# Side-chain edits in a minibinder against a DNA-binding response regulator

A surface that mixes hydrocarbon side chains with carboxylates poses a chemical problem: a binder must displace water from the former without leaving the latter buried and unpaired. The site considered here is such a surface, on a DNA-binding response regulator from Gammaproteobacteria, and the binder is a helical protein of 93 residues. Nothing is tested at the bench; all structures and binding effects are model predictions.

Target sequence, possibly a single domain: MVKARILIIEDDLEISRLTAMYLEAENYETKIVNDGLLAIDTIKRYQPDLIILDLMLPGLDGIEICKQSRCFYFSPILVLTACADDMSEVSLLKLGADDYLTKPIHGSAH

Starting binder: MLSQEERRKLRKELYKVRYNFLKKYEPSESEYLQFLGIKVVWALAVRPGGDPEENLDKLKEQQKEVARKLGNASDEAVDEAFDKMRELYKKYQ

In silico complex, binder last:
Amino acid sequence: MVKARILIIEDDLEISRLTAMYLEAENYETKIVNDGLLAIDTIKRYQPDLIILDLMLPGLDGIEICKQSRCFYFSPILVLTACADDMSEVSLLKLGADDYLTKPIHGSAH
Amino acid sequence: MLSQEERRKLRKELYKVRYNFLKKYEPSESEYLQFLGIKVVWALAVRPGGDPEENLDKLKEQQKEVARKLGNASDEAVDEAFDKMRELYKKYQ
């Protein structure tokens, strides 16, 4: 039985795979959405216990996904950002996010 | 169950107390995974219906390890932050 169901909304295939592999090794169930246009429908269908959301998605703005999801989704949202200096803690709270996490440097084993 | 407004207020208060180890820090993949693990456990523990006491001491020790690695908080500062977060959780039960 899995600890929780986690939806990962992230277009970078390497980061999304890394995140999913780690969480699944910790006995979470994961689902990845690489296309922000599919995010809202996937949240409704998957009903995750937690969302990890990249703000810097191509196409649909991750900020908009966060705002729209909060119309119906009330479990935690962790936001991924490229640089913590780009988002203040106050701005994240105004979006309805619960916390944030800085993405790793450049896929970086290389 | 808390109202939506009460949950929003709780999130704001918890966020203010949470120690943000990642300001001005760009982590390696290994550090990212450590931070990811800590934040996921914490978020799930303090959600409505969660049990933050079950794993809170373990999570606190993991946060101390991260804080020592980054050089940005003492063990005492982490203890104080967790005590405040525990009190906020009790206030909003």
């Amino acid at each position: 039985m899995v600890k929780a169901r986690i939806l990962i909304i992230e277009d970078d295939l390497e980061i999304s795979r890394l995140t999913a592999m780690y969480l699944e090794a910790e006995n979470y169930e994961t689902k990845i959405v690489n296309d922000g246009l599919l995010a809202i429908d996937t949240i409704k269908r998957y009903q995750p216990d937690l969302i990890i959301l990249d703000l810097m998605l191509p196409g649909l703005d991750g900020i908009e996904i966060c705002k729209q999801s909060r119309c119906f989704y009330f479990s935690p949202i962790l936001v991924l950002t490229a640089c913590a200096d780009d988002m203040s803690e106050v701005s994240l709270l105004k979006l309805g996010a619960d916390d944030y996490l800085t993405k790793p440097i450049h896929g970086s084993a290389h | 169950m808390l109202s939506q407004e009460e949950r929003r207020k709780l999130r704001k208060e918890l966020y203010k107390v949470r120690y943000n180890f990642l300001k001005k820090y760009e982590p390696s993949e290994s550090e990212y995974l450590q931070f990811l693990g800590i934040k996921v456990v914490w978020a799930l523990a303090v959600r409505p219906g969660g049990d933050p006491e079950e794993n809170l001491d373990k999570l606190k020790e993991q946060q101390k390890e991260v804080a020592r690695k980054l050089g940005n908080a003492s063990d005492e500062a982490v203890d104080e932050a967790f005590d405040k977060m525990r009190e906020l959780y009790k206030k909003y039960q």

Each round edits the parent sequence, meaning the best design so far, and is compared with it. Residues belong to the binder unless assigned to the target.

## Round 1: Tyr15→Lys and Pro27→Leu

Tyr15, in helix 1, lies against target Glu89, Asp99 and Tyr100, while the loop residue Pro27 has no consistent partner. The pair of edits is predicted to be deleterious and is dropped. The variant cannot be placed confidently on the target. Losing the aromatic ring may matter, but the loop edit could also be responsible.

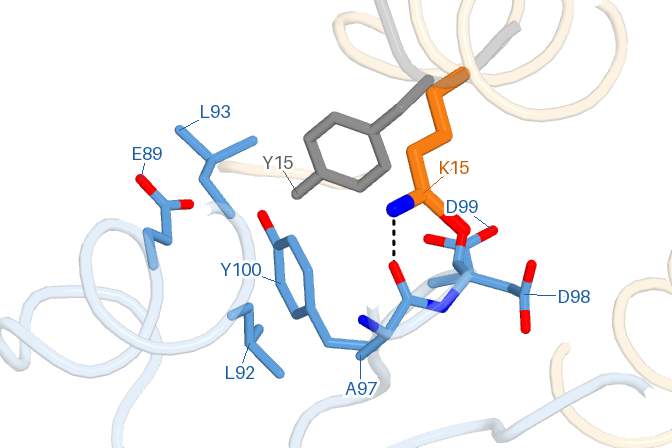
Tyr15→Lys near target Glu89, Asp99 and Tyr100, with the old side chain gray, the new one orange and target residues blue. Only one of the repeated predictions is pictured each time, with dashes for its possible hydrogen bonds; a bond that most other predictions lack is treated as absent in the text.

## Round 2: Leu33→Phe and Leu36→Glu

In helix 2, Leu33 touches target Leu18 and Tyr22, and Leu36 sits among target Thr19, Ile52 and Leu101. The predicted effect is deleterious, so the parent sequence stands. No reliable binding arrangement emerges. A carboxylate in the largely nonpolar surroundings of position 36 is a plausible cause, although the phenylalanine may contribute.

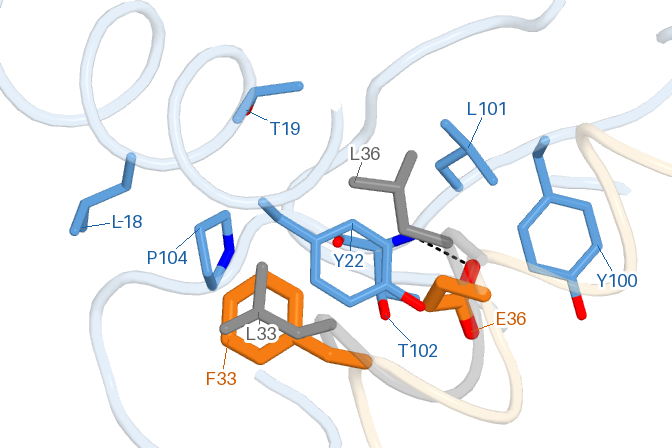
Leu33→Phe and Leu36→Glu beside target Leu18, Thr19, Tyr22 and Leu101.

## Round 3: Pro27→Trp and Val40→Met

Pro27 is largely free of the target, whereas Val40, in helix 2, rests against target Tyr28 and Leu50. This combination is predicted to be strongly deleterious and is discarded. The complex has no dependable geometry. Both replacements are larger, so crowding at either position is possible.

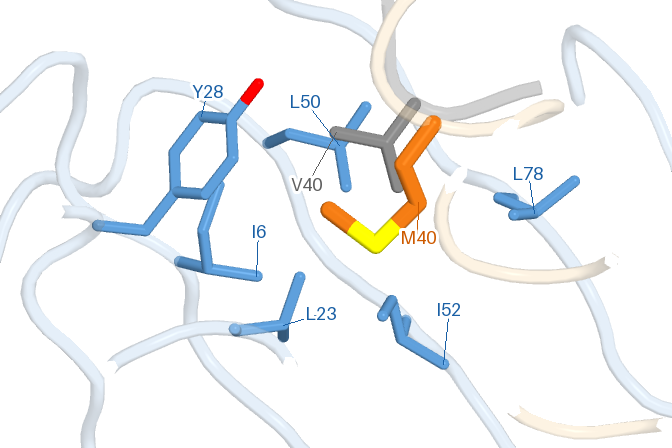
Val40→Met among target Leu23, Tyr28, Leu50 and Ile52.

## Round 4: Pro27→Tyr

Here the uncommitted loop proline is replaced alone. The edit is predicted to be neutral and is not retained. Tyr27 meets target Leu101 and Thr102 and forms a backbone hydrogen bond with target Ile105. These additions bring no evident advantage, perhaps because the loop gives up the rigidity of proline.

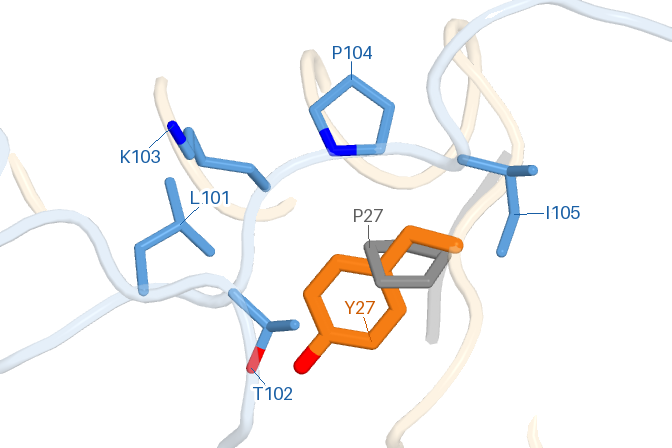
Pro27→Tyr alongside the target segment from Leu101 to Ile105.

## Round 5: Glu26→Ser and Phe35→Lys

Glu26 is a loop residue without a regular partner, and Phe35, in helix 2, touches target Leu101. A neutral result is predicted, leaving the parent sequence in place. Lys35 still meets target Leu101, presumably through its methylene groups, which suggests that a ring is dispensable here. The binder does shift, and Gln4 loses target Phe74.

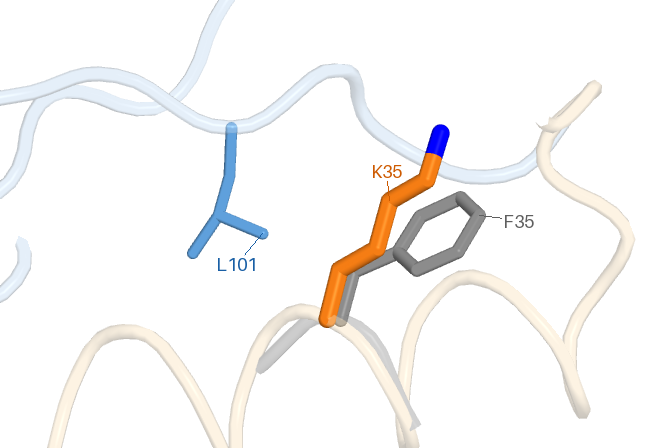
Phe35→Lys next to target Leu101.

## Round 6: Val40→Glu and Ala43→Asp

Val40 contacts target Tyr28 and Leu50, and Ala43, a helical turn later, touches target Pro76. Together the edits are predicted to be strongly deleterious, and neither is kept. The binder's position becomes uncertain. Both carboxylates would face a mostly hydrophobic patch bordered by target Asp49, so dehydration and charge repulsion are likely costs.

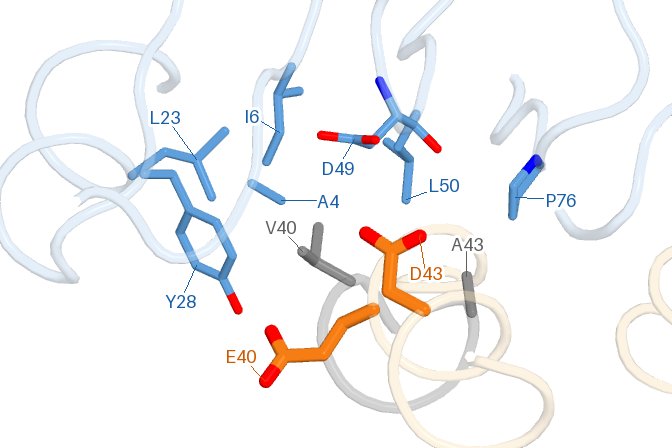
Val40→Glu and Ala43→Asp, with the variant superimposed on the earlier design's pose, near target Tyr28, Asp49, Leu50 and Pro76.

## Round 7: Ala43→Leu

The methyl group of Ala43 reaches only target Pro76. Its replacement is predicted to be beneficial, and Leu43 enters the parent sequence. The leucine keeps that contact and extends to target Leu50, Leu78, Asp98 and Asp99. It probably fills space that alanine leaves empty, burying more hydrocarbon without adding charge.

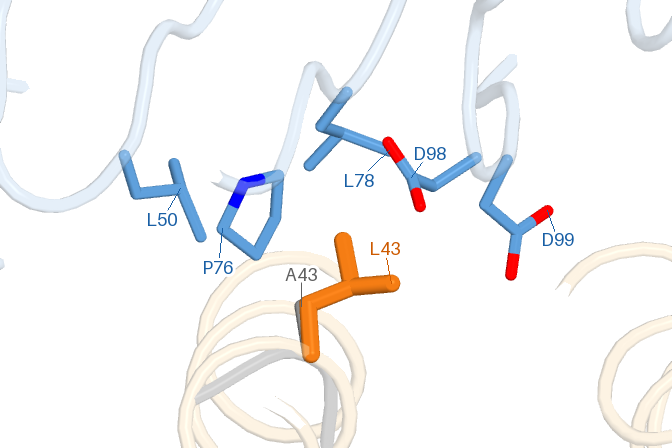
Ala43→Leu among target Leu50, Pro76, Leu78, Asp98 and Asp99.

## Round 8: Trp42→Met and Gly50→Glu

Neither Trp42, in helix 2, nor Gly50, in the following loop, engages the target consistently. The changes are predicted to be neutral and are set aside. Both new side chains also stay clear of the interface, which fits the result, although some contacts rearrange elsewhere.

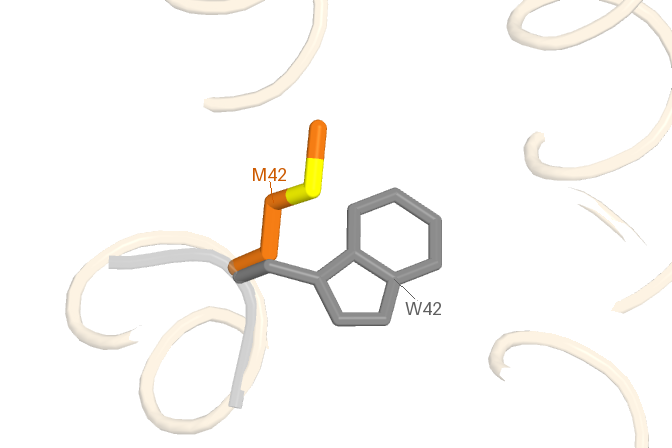
Trp42→Met, with no target residue close enough to be drawn.

## Round 9: Val41→Ala and Pro52→Val

Val41, in helix 2, only grazes target Tyr28, and Pro52, in helix 3, has no lasting contact. The prediction for this pair is beneficial, and both edits are carried forward. Ala41 remains marginal and Val52 remains off the interface, so the contacts do not explain the gain.

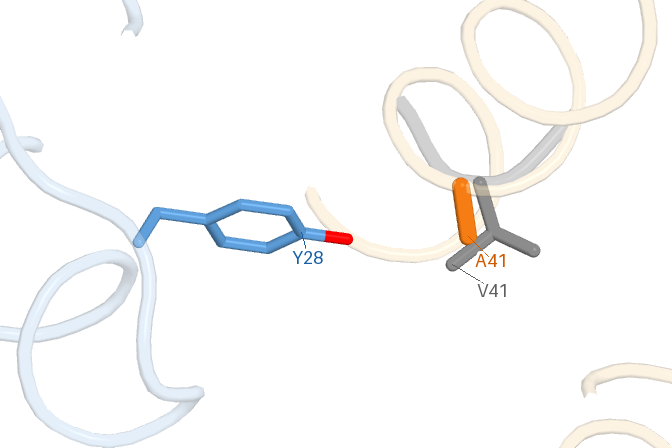
Val41→Ala near target Tyr28.

## Round 10: Leu33→Phe and Arg47→Leu

Leu33 now lies against target Thr19 and Tyr22, and Arg47, just beyond helix 2, against target Pro76. These edits are predicted to be deleterious and go no further. Phe33 adds target Leu18 and Leu47 preserves the proline contact, but Leu36 loses target Leu23. The ring may displace helix 2, or the arginine's charge may be missed near target Asp49.

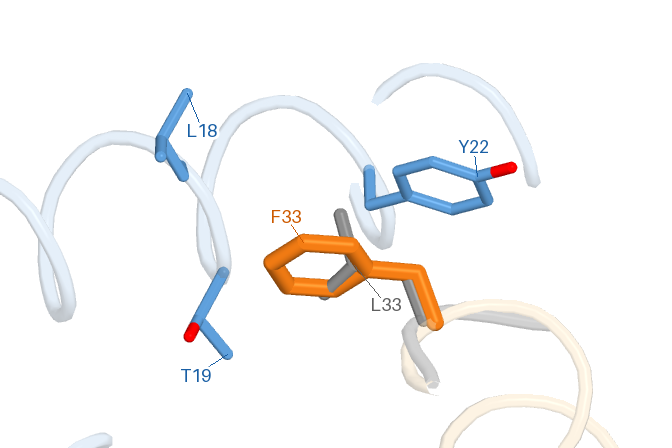
Leu33→Phe against target Leu18, Thr19 and Tyr22.

## Round 11: Lys39→Asn and Gln62→Glu

Lys39, in helix 2, runs past target Leu78 and Leu101 and forms a salt bridge with target Asp99. Gln62, in helix 3, lacks a stable partner. With a deleterious effect predicted, the parent sequence is unchanged. Asn39 retains only target Leu78. Being short and uncharged, it supplies neither the lysine's reach nor its ion pair, which is the likeliest explanation, though Glu62 is not tested separately.

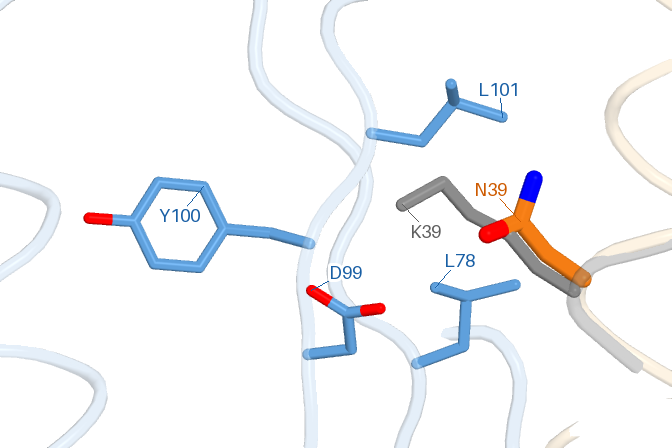
Lys39→Asn beside target Leu78, Asp99, Tyr100 and Leu101.

## Round 12: Tyr15→Arg and Arg47→Trp

Tyr15 contacts target Glu89, Asp99 and Tyr100, and Arg47 contacts target Pro76. The variant is predicted to be deleterious and is not adopted. Arg15 forms a salt bridge with target Glu89 and touches target Leu93, while Trp47 meets target Ser75 and Pro76 and hydrogen-bonds to the backbone of target Phe74. An ion pair may be poor compensation for the ring at position 15, but the edits cannot be separated.

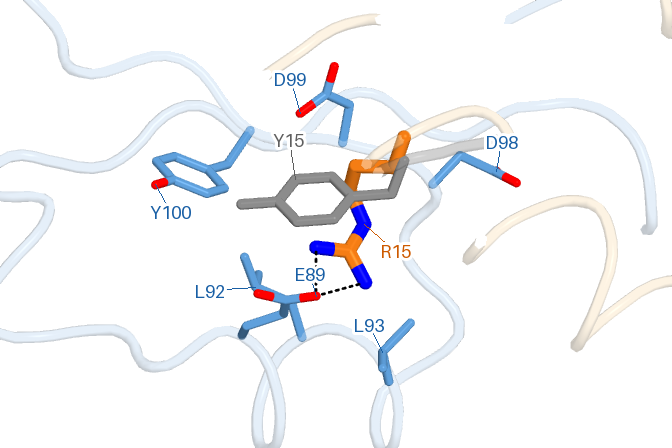
Tyr15→Arg near target Glu89, Leu93, Asp99 and Tyr100.

## Round 13: Tyr15→Phe and Tyr32→Phe

Each edit removes a hydroxyl group. Tyr15 adjoins target Glu89, Asp99 and Tyr100, and Tyr32, in helix 2, adjoins target Leu101, Lys103 and Pro104. The pair is predicted to be strongly beneficial, and both join the parent sequence.

Phe15 now lies against target Leu92 and Leu93. Phe32 keeps the tyrosine's partners and also reaches target Ile15 and Leu80, while Arg11 gains a hydrogen bond to the backbone of target Phe74. Without hydroxyls to satisfy, the rings can probably settle further into nonpolar surroundings, although this round does not apportion the gain.

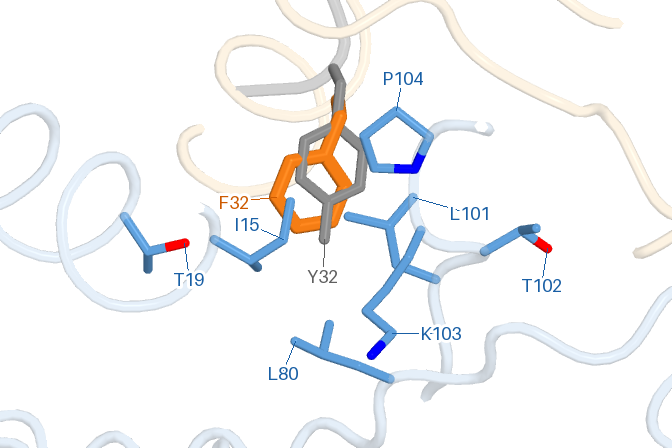
Tyr32→Phe among target Ile15, Leu80, Leu101, Lys103 and Pro104.

## Round 14: Asn20→Asp and Phe32→Tyr

Asn20, in helix 1, has no regular partner, and Phe32 is enclosed by target Ile15, Leu80, Leu101, Lys103 and Pro104. The outcome is predicted to be deleterious, so both residues stay. Asp20 remains off the interface, whereas Tyr32 loses target Ile15 and Leu80. This points to the restored hydroxyl without excluding an effect of the new charge.

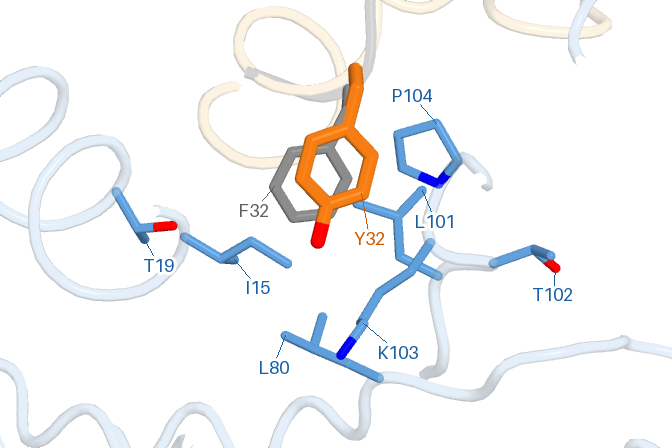
Phe32→Tyr near target Ile15, Leu80, Leu101 and Pro104.

## Round 15: Pro27→Tyr and Arg47→Val

In the current parent sequence, Pro27 rests against target Thr102 and Lys103, and Arg47 has no persistent contact. A strongly deleterious effect is predicted, and the edits are dropped. Tyr27 touches target Leu101 and Thr102, and Val47 finds no partner. Lys16 loses target Leu93, and Leu22 loses its backbone hydrogen bond to target Tyr100. Since Pro27→Tyr is predicted to be neutral in round 4, either the proline matters more once the loop is seated, or the loss of Arg47 is costly.

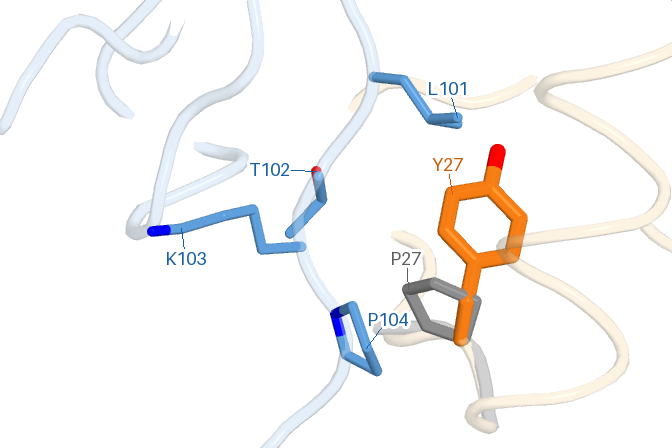
Pro27→Tyr beside target Leu101, Thr102, Lys103 and Pro104.

## Round 16: Pro27→Leu and Arg47→Ile

The same residues are edited: Pro27, against target Thr102 and Lys103, and the largely unengaged Arg47. This pair is also predicted to be strongly deleterious and is not kept. Leu27 meets target Leu101 and makes a backbone hydrogen bond with target Ile105, while Ile47 merely brushes target Asp49. Lys16 again loses target Leu93, and Leu22 its hydrogen bond. The repetition suggests a disturbed loop after helix 1, though position 47 remains a possible cause.

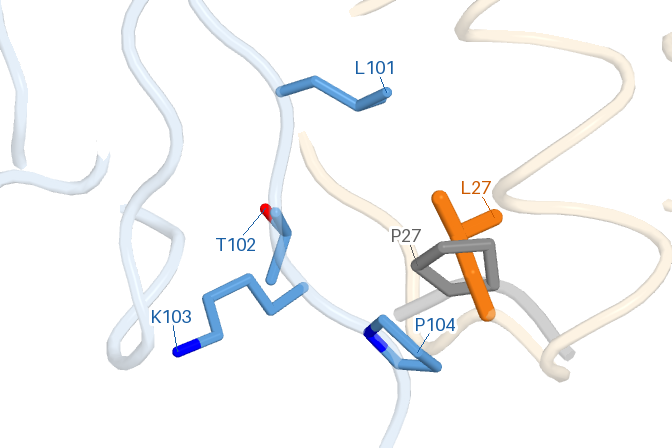
Pro27→Leu along the target segment from Leu101 to Pro104.

## Round 17: Phe32→Tyr

Phe32, which contacts target Ile15, Leu80, Leu101, Lys103 and Pro104, is now changed alone. The added hydroxyl is predicted to be strongly deleterious, and phenylalanine is retained. As in round 14, Tyr32 loses target Ile15 and Leu80, probably because a polar tip is poorly accommodated between them. This isolates the predicted value of Phe32 and leaves the separate contribution of Phe15 unknown.

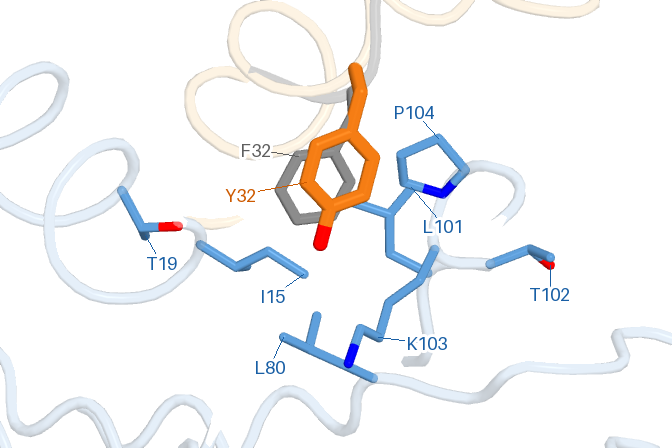
Phe32→Tyr with target Ile15, Leu80, Leu101, Lys103 and Pro104.

## The resulting design

The best design is that of round 13, carrying Tyr15→Phe, Tyr32→Phe, Val41→Ala, Ala43→Leu and Pro52→Val. Its predicted binding is far better than that of the starting design, and its interface is modelled with confidence.

Final binder: MLSQEERRKLRKELFKVRYNFLKKYEPSESEFLQFLGIKVAWLLAVRPGGDVEENLDKLKEQQKEVARKLGNASDEAVDEAFDKMRELYKKYQ

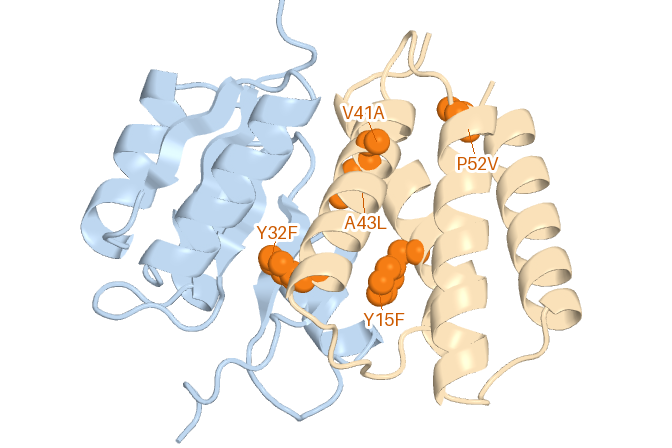
The final complex, with the target pale blue, the binder pale orange and side chains that differ from the start as orange spheres.

## What the predictions favor at this site

The predictions favor a hydrophobic face on helix 2. The clearest preferences, each supported by a single edit, are phenylalanine over tyrosine at position 32, reaching target Ile15 and Leu80, and leucine over alanine at position 43, against target Leu50 and Pro76. Leu33, Leu36, Val40 and Leu44 complete this face, while Phe15 in helix 1 covers target Leu92 and Leu93.

Long basic side chains suit the neighboring acidic patch, with Lys39 and Arg18 pairing with target Asp99, and Arg11 with target Asp98. Pro27 and Arg47 are best retained, although their roles are unresolved.

On the evidence of paired edits, the changes to avoid are carboxylates at positions 36, 40 and 43, basic residues at 15, a short neutral residue at 39 and, more tentatively, extra bulk at 33 or 40. New contacts alone do not ensure better predicted binding; the target appears to favor well-fitted nonpolar side chains bordered by complementary charges.